Interviewer: What chemical problem does this site on the mRNA interferase HigB pose?

Designer: It mixes oily and charged surfaces. Helices present leucines, an isoleucine and a tyrosine among lysines and an arginine, and a nearby strand adds another arginine. A binder has to cover the nonpolar part while accommodating those positive charges.

Interviewer: The target sequence is: MRVISKKALLDFIKRHPGARSALLTWYSLAQACLAYGYNDLKQTFAGVDYVPPQYTVFDVGGNRFRIVAAIHYNRQSIFVRHVMTHAEYDLWTRKNLNS

The starting nanobody, numbered sequentially along its chain, is: DVQLVESGGGLVQAGGSLRVSCAASGRTDEISAMGWFRQAPGKEREFVAAIRWRSGSTYYADSVKGRFTISRDSAKNTVYLQMNSLKPEDTAVYYCAADVLFESINLEYEDAYDYWGQGTQVTVSS

The predicted pose of the binder on its target:
């Protein structure tokens, strides 16, 4: 699938250099992945959840980091919305998903 | 960050040749590929050519195959586009682009590239 855009990944690595290896691995898997729905993703990504109404959240780097994406399966595109530490993601969910 | 500066654009007669260059500066150690795109007036920007930095593998749009050659000088962090047998249809602003850190599978798409130059005008007169 196409990953759009890498800018969020690059910016996160500047703030958190320890994420470099995990994000490189995630990016490689995401590009090679052919998925036509959330259930197909779960066969490639063990740490992935669907979060209504339109988010898919990837657990990367041994649960240290989260990638929040919007996925357009018909276009084979993954739109990276946020890249966060586990703690940042917990704050984000309180502000954005449960309200 | 990476800064890209194109040079070598200009006016050339049909059938002529021109070489454009793009020098990368800043954090260039993580460049994985560089490419050329072009945009003619009133048209969408289109892929021209790309080169993978480590392997040297090259990719061309069908419209330029056999006429254009992309090459690199890794020591200078510079990519070149040699344009031969130029046609009026090649008239465009030529943009340099760099794919950094994350190695993109499909180099013909604009979203594969993280940094862009300002462009250099190439005009082919008939």
């Amino acid at each position: 699938m196409r990953v759009i855009s890498k800018k969020a990944l690059l910016d996160f690595i500047k703030r958190h250099p320890g994420a470099r290896s995990a994000l490189l691995t995630w990016y490689s898997l995401a590009q090679a992945c052919l998925a036509y729905g959330y259930n197909d993703l779960k066969q490639t990504f063990a740490g992935v959840d669907y979060v209504p109404p339109q988010y898919t959240v990837f657990d990367v780097g041994g649960n240290r980091f989260r990638i929040v994406a919007a996925i357009h399966y018909n276009r084979q595109s993954i739109f990276v919305r946020h890249v966060m530490t586990h703690a940042e993601y917990d704050l984000w969910t309180r502000k954005n998903l449960n309200s | 960050d990476v800064q890209l500066v194109e040079s070598g654009g200009g006016l050339v007669q049909a059938g002529g040749s021109l070489r454009v260059s793009c020098a990368a500066s800043g954090r260039t150690d993580e460049i994985s590929a560089m490419g050329w795109f072009r945009q003619a007036p009133g048209k969408e920007r289109e892929f021209v050519a790309a080169i993978r930095w480590r392997s040297g593998s090259t990719y061309y749009a069908d419209s330029v195959k056999g006429r254009f050659t992309i090459s690199r000088d890794s020591a200078k962090n510079t990519v070149y586009l040699q344009m031969n047998s130029l046609k009026p249809e090649d008239t465009a602003v030529y943009y340099c682009a760099a794919d950094v850190l994350f190695e993109s599978i499909n180099l013909e798409y604009e979203d594969a590239y993280d940094y862009w130059g300002q462009g250099t005008q190439v005009t082919v007169s008939s």

How do they meet?

Designer: Mostly through the binder's CDR3 loop, with its Asp1 and Glu30 also pairing with target Lys14 and Arg20. Every structure here is computed, and the effect of each edit is inferred from a model's assessment of the interface, never measured.

Interviewer: What happens with p.Phe102Ile, in CDR3?

Designer: Computed binding goes down. Phe102 lies against target Lys6, Leu9, Leu10, Ile13, Leu23, Leu24 and Tyr27, and its backbone hydrogen-bonds to Lys6. With isoleucine, the model cannot place the binder reliably. A smaller, branched side chain probably cannot cover that broad patch.

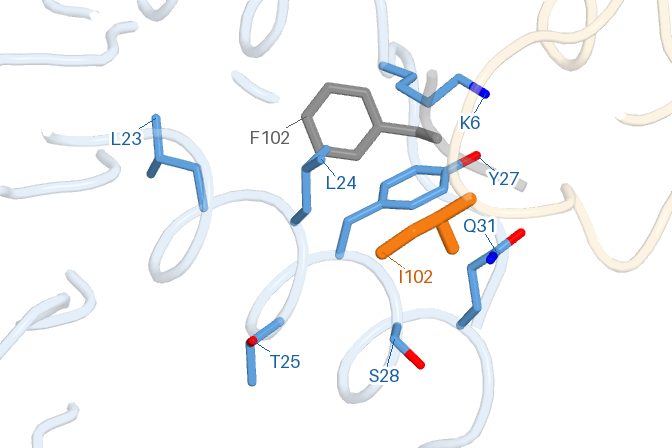
p.Phe102Ile near target Lys6, Leu24 and Tyr27, with the old side chain gray, the new one orange and target residues blue. Here and below, any dashes link polar atoms that lie close in one sampled model; the text goes by what most predictions agree on, which may be fewer bonds.

Interviewer: And p.Ser104Val, in the same loop?

Designer: It comes out far ahead in the prediction and becomes the parent sequence. Serine hydrogen-bonds to target Lys6 and Tyr27, whereas valine rests against both, suggesting that the lysine's carbon chain and the tyrosine ring suit a nonpolar neighbor. Binder Val100 also gains contact with target Leu10. The gain comes despite Phe102 losing its backbone bond and its contact with target Leu23, and binder Asp114 no longer nestling against Lys6.

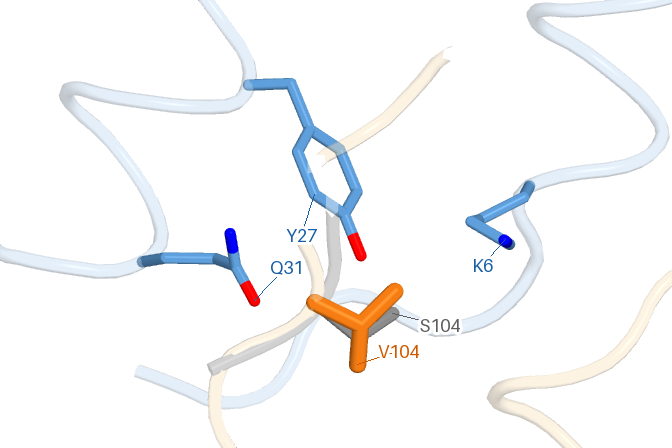
p.Ser104Val with target Lys6, Tyr27 and Gln31.

Interviewer: How does p.Phe102Leu fare?

Designer: Computed binding goes down sharply. The parent's ring touches target Lys6, Leu9, Leu10, Leu24 and Tyr27, while leucine yields no dependable complex. Being hydrophobic is apparently not enough here.

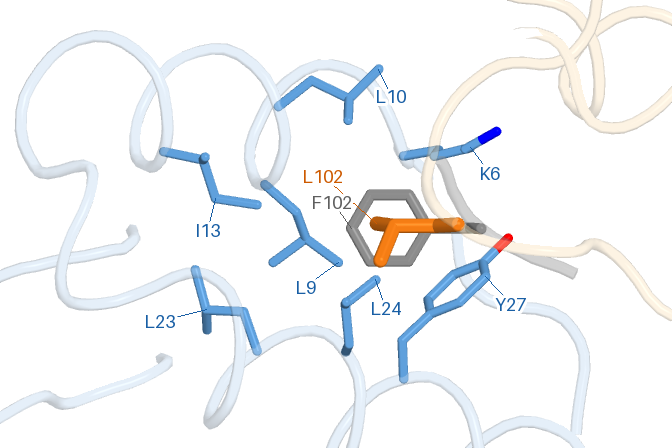
p.Phe102Leu with target Leu9, Leu10, Leu24 and Tyr27.

Interviewer: What about its neighbor, with p.Leu101Tyr?

Designer: That falls far behind in the prediction. Leu101 touches target Leu10, Arg20 and Leu24, and tyrosine keeps only the first two. The long, rigid side chain may fit this space poorly.

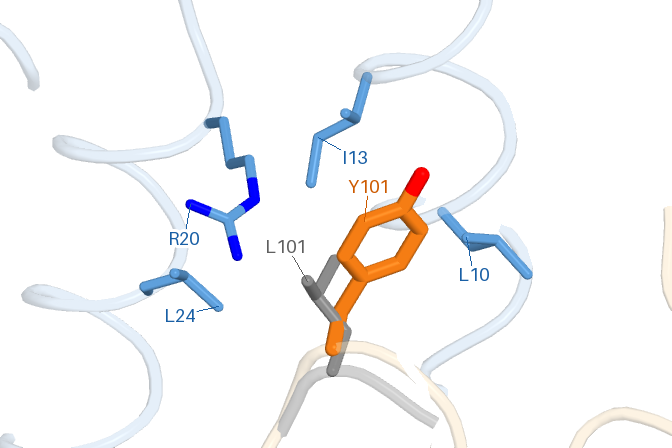
p.Leu101Tyr with target Leu10, Arg20 and Leu24.

Interviewer: What does p.Phe102Asn do?

Designer: It sends computed binding steeply down. The ring's contacts give way to an uncertain placement. A small polar amide offers the target's leucines little, and burying it would probably cost its hydrogen bonds to water.

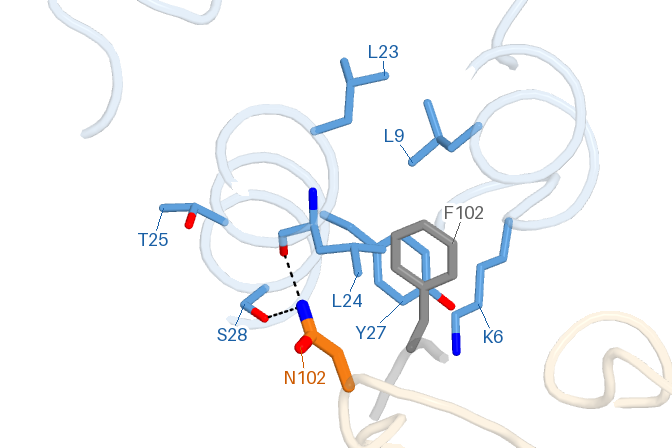
p.Phe102Asn with target Leu9, Leu24 and Tyr27.

Interviewer: And p.Phe102Val?

Designer: Valine comes out far behind in the prediction, again without a trustworthy complex. All the smaller replacements lose, polar or not, so the patch seems to need the ring's broad, flat surface.

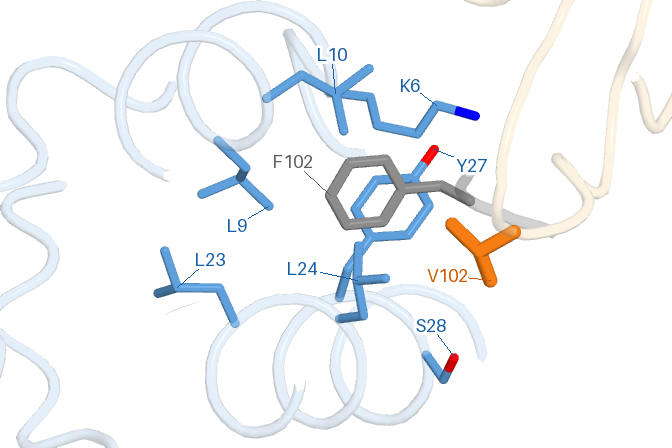
p.Phe102Val with target Leu9, Leu10, Leu24 and Tyr27.

Interviewer: What comes of p.Asp99Glu/p.Glu103Ser/p.Asp111Pro, all in CDR3?

Designer: A large drop in computed binding. In the parent sequence, Asp99 and Asp111 form salt bridges with target Lys6 and Arg2 respectively, and the Glu103 backbone bonds to target Gln31. The variant has no reliable placement. It lengthens one acid, removes two and adds a backbone-restricting proline, so no single edit can be blamed.

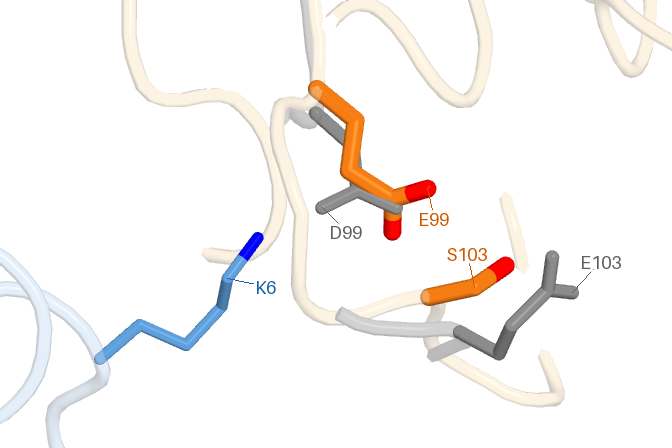
p.Asp99Glu/p.Glu103Ser with target Lys6.

Interviewer: Where does p.Tyr109Asn leave things?

Designer: Far behind in the prediction. This CDR3 tyrosine lies against target Arg2, and with asparagine the binding arrangement becomes uncertain. Aromatic rings pair well with arginine's flat, charged end, which a short amide probably cannot cover.

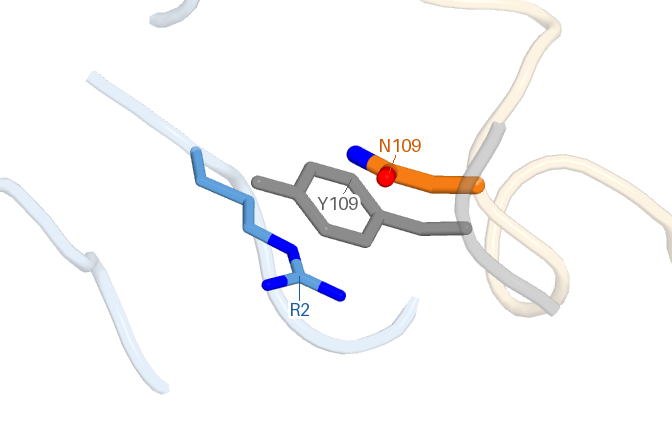
p.Tyr109Asn with target Arg2.

Interviewer: Further along the loop, what about p.Ala112Met?

Designer: Computed binding goes down. Methionine keeps alanine's backbone hydrogen bond to target Lys6 and adds contact with target Arg2. The contacts don't explain the loss, but they show that touching more need not help.

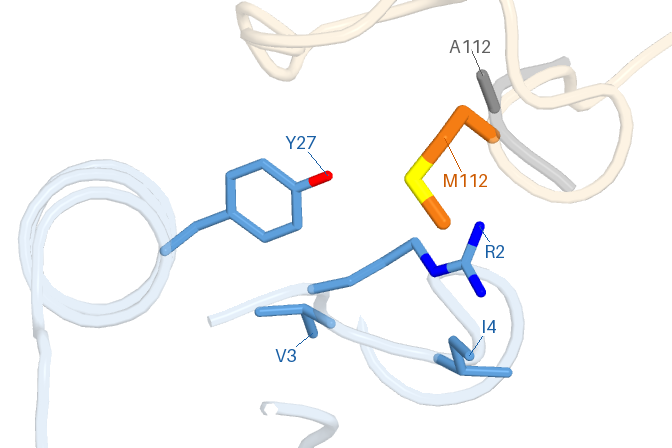
p.Ala112Met with target Arg2, Val3, Ile4 and Tyr27.

Interviewer: And p.Asp111Glu?

Designer: It comes out about level in the prediction, so the parent sequence stays. Both acids form the salt bridge with target Arg2, whose flexible side chain can presumably accommodate the extra length.

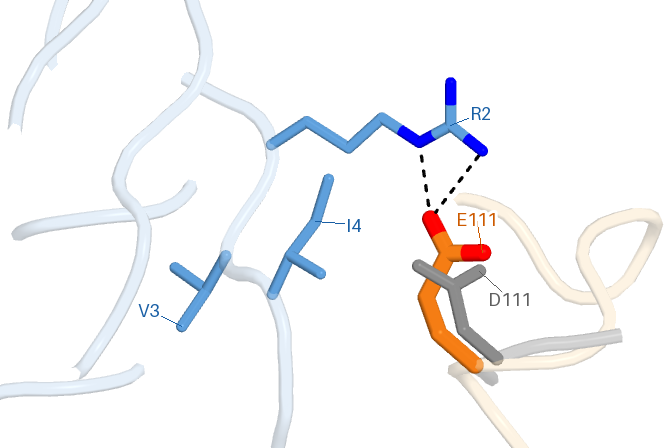
p.Asp111Glu with target Arg2, Val3 and Ile4.

Interviewer: How does the step with p.Leu101Phe/p.Phe102Tyr/p.Asp111Ser turn out?

Designer: Computed binding goes a long way down, and the model settles on no credible complex. Where the parent has nonpolar contacts and a salt bridge to target Arg2, the variant brings extra bulk at 101, a hydroxyl at 102 and no charge at 111. Any could contribute, so tyrosine at 102 cannot be judged alone.

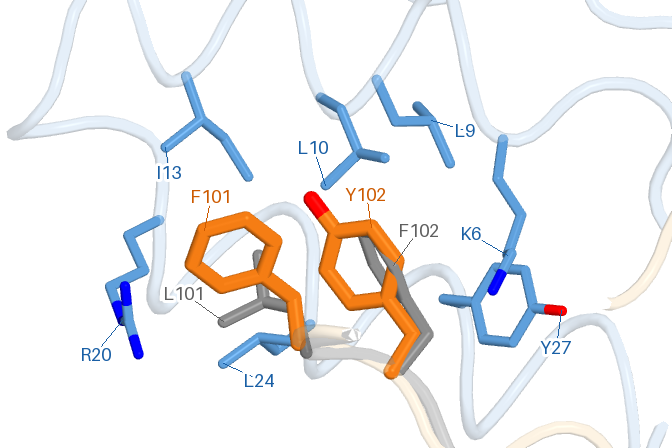
p.Leu101Phe/p.Phe102Tyr, laid onto the parent's pose, with target Leu10, Arg20, Leu24 and Tyr27.

Interviewer: What about p.Asp111Met?

Designer: The prediction puts it far behind, with no dependable placement. Methionine cannot replace the salt bridge to target Arg2. Since the similarly long glutamate is tolerated, the missing charge is a likelier cause than size.

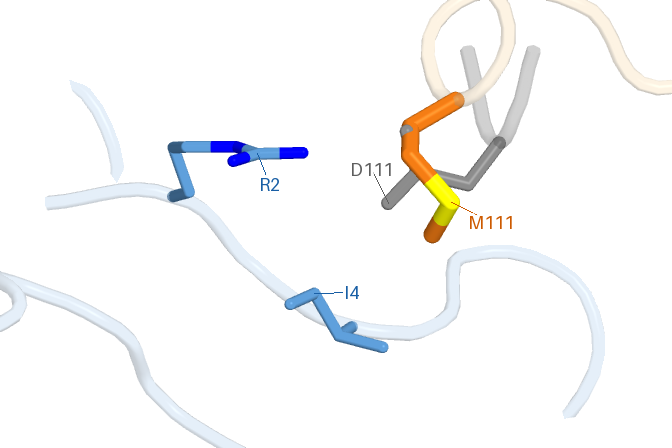
p.Asp111Met with target Arg2 and Ile4.

Interviewer: What follows from p.Glu30Asp/p.Glu103Tyr/p.Tyr109Trp?

Designer: Computed binding goes up, and all three edits enter the parent sequence. Each position keeps its role: Asp30, in CDR1, pairs with target Arg20, the Tyr103 backbone bonds to target Gln31, and Trp109 lies against target Arg2. The larger ring may cover that arginine better, but the contacts don't explain the gain, and none of the edits is tested separately.

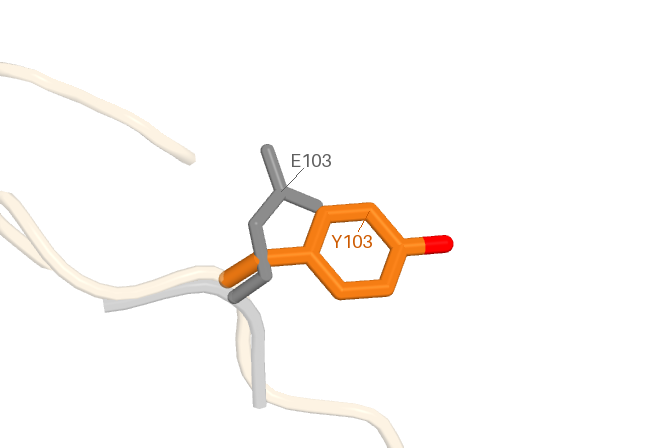
p.Glu103Tyr, with no target residue near enough to be drawn.

Interviewer: And p.Leu101Val?

Designer: It comes out ahead in the prediction and is carried forward. Valine keeps target Leu10 and Arg20 and lets go of Leu24, while binder Phe102 gains target Ile13 and Leu23. Tyrosine also loses Leu24, so that contact alone cannot decide the outcome. More plausibly, a compact neighbor lets the Phe102 ring settle in.

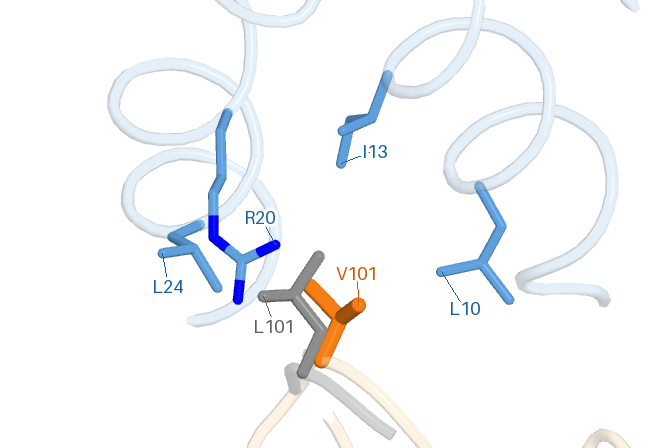
p.Leu101Val with target Leu10, Ile13, Arg20 and Leu24.

Interviewer: What does p.Asp111Gln give?

Designer: A steep fall in computed binding, with the complex left uncertain. Glutamine has nearly glutamate's shape but cannot form a salt bridge with target Arg2, which again points to charge.

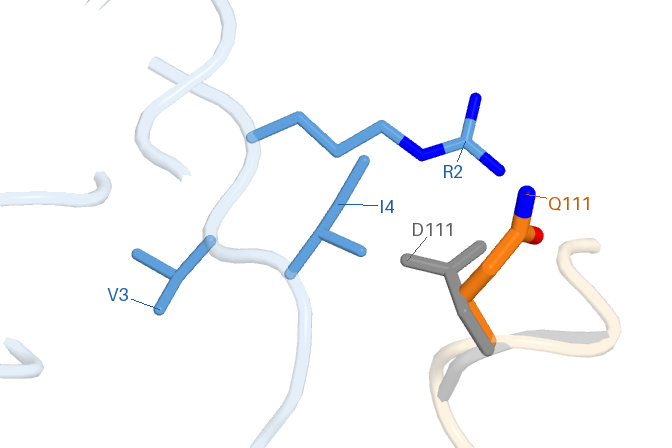
p.Asp111Gln, laid onto the parent's pose, with target Arg2, Val3 and Ile4.

Interviewer: And p.Asp111Asn?

Designer: It comes out behind in the prediction. The salt bridge to target Arg2 disappears, and asparagine only grazes target Lys6. Binder Trp109 gains contact with target Ile4, apparently too little to compensate. Keeping aspartate's shape may be why the loss is milder than with glutamine.

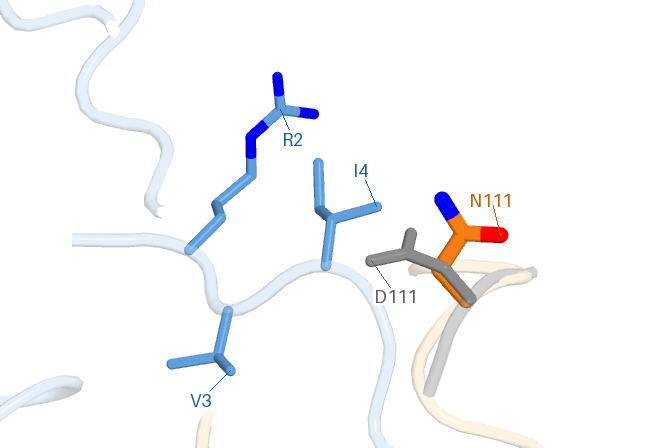
p.Asp111Asn with target Arg2, Val3 and Ile4.

Interviewer: Which design is best overall?

Designer: The one carrying p.Glu30Asp/p.Leu101Val/p.Glu103Tyr/p.Ser104Val/p.Tyr109Trp. It comes out far ahead of the start in the prediction, with a confidently modelled interface.

Its sequence is: DVQLVESGGGLVQAGGSLRVSCAASGRTDDISAMGWFRQAPGKEREFVAAIRWRSGSTYYADSVKGRFTISRDSAKNTVYLQMNSLKPEDTAVYYCAADVVFYVINLEWEDAYDYWGQGTQVTVSS

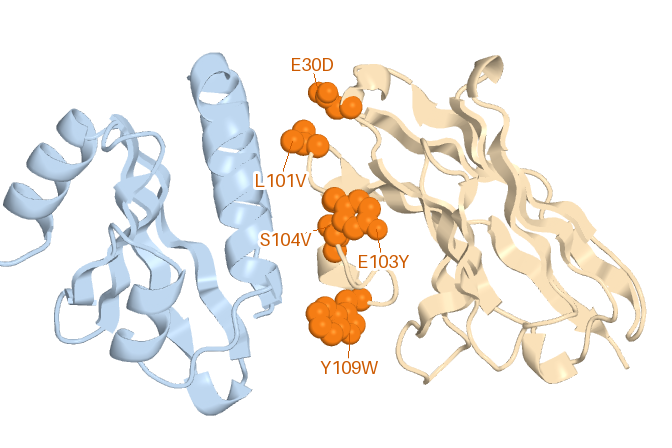
The final complex, with the target pale blue, the binder pale orange and side chains that differ from the start as orange spheres.

Interviewer: So what does this target want from a binder?

Designer: The predictions favor a nonpolar center with acids around it. Phe102 covers the target's leucine-rich patch, flanked by compact valines at 101 and 104. Facing target Arg2, they favor an aromatic residue at binder position 109 and a negative charge at 111.

Binder Asp99 and Asp114 pair with target Lys6, Asp30 with Arg20, and Asp1 with Lys14, though their individual importance is untested. The backbone at binder positions 103 and 105 bonds to target Gln31, and at 112 to Lys6.

The predictions argue against shrinking Phe102, putting tyrosine at 101 or methionine at 112, trading the ring at 109 for a small amide, and neutralizing 111.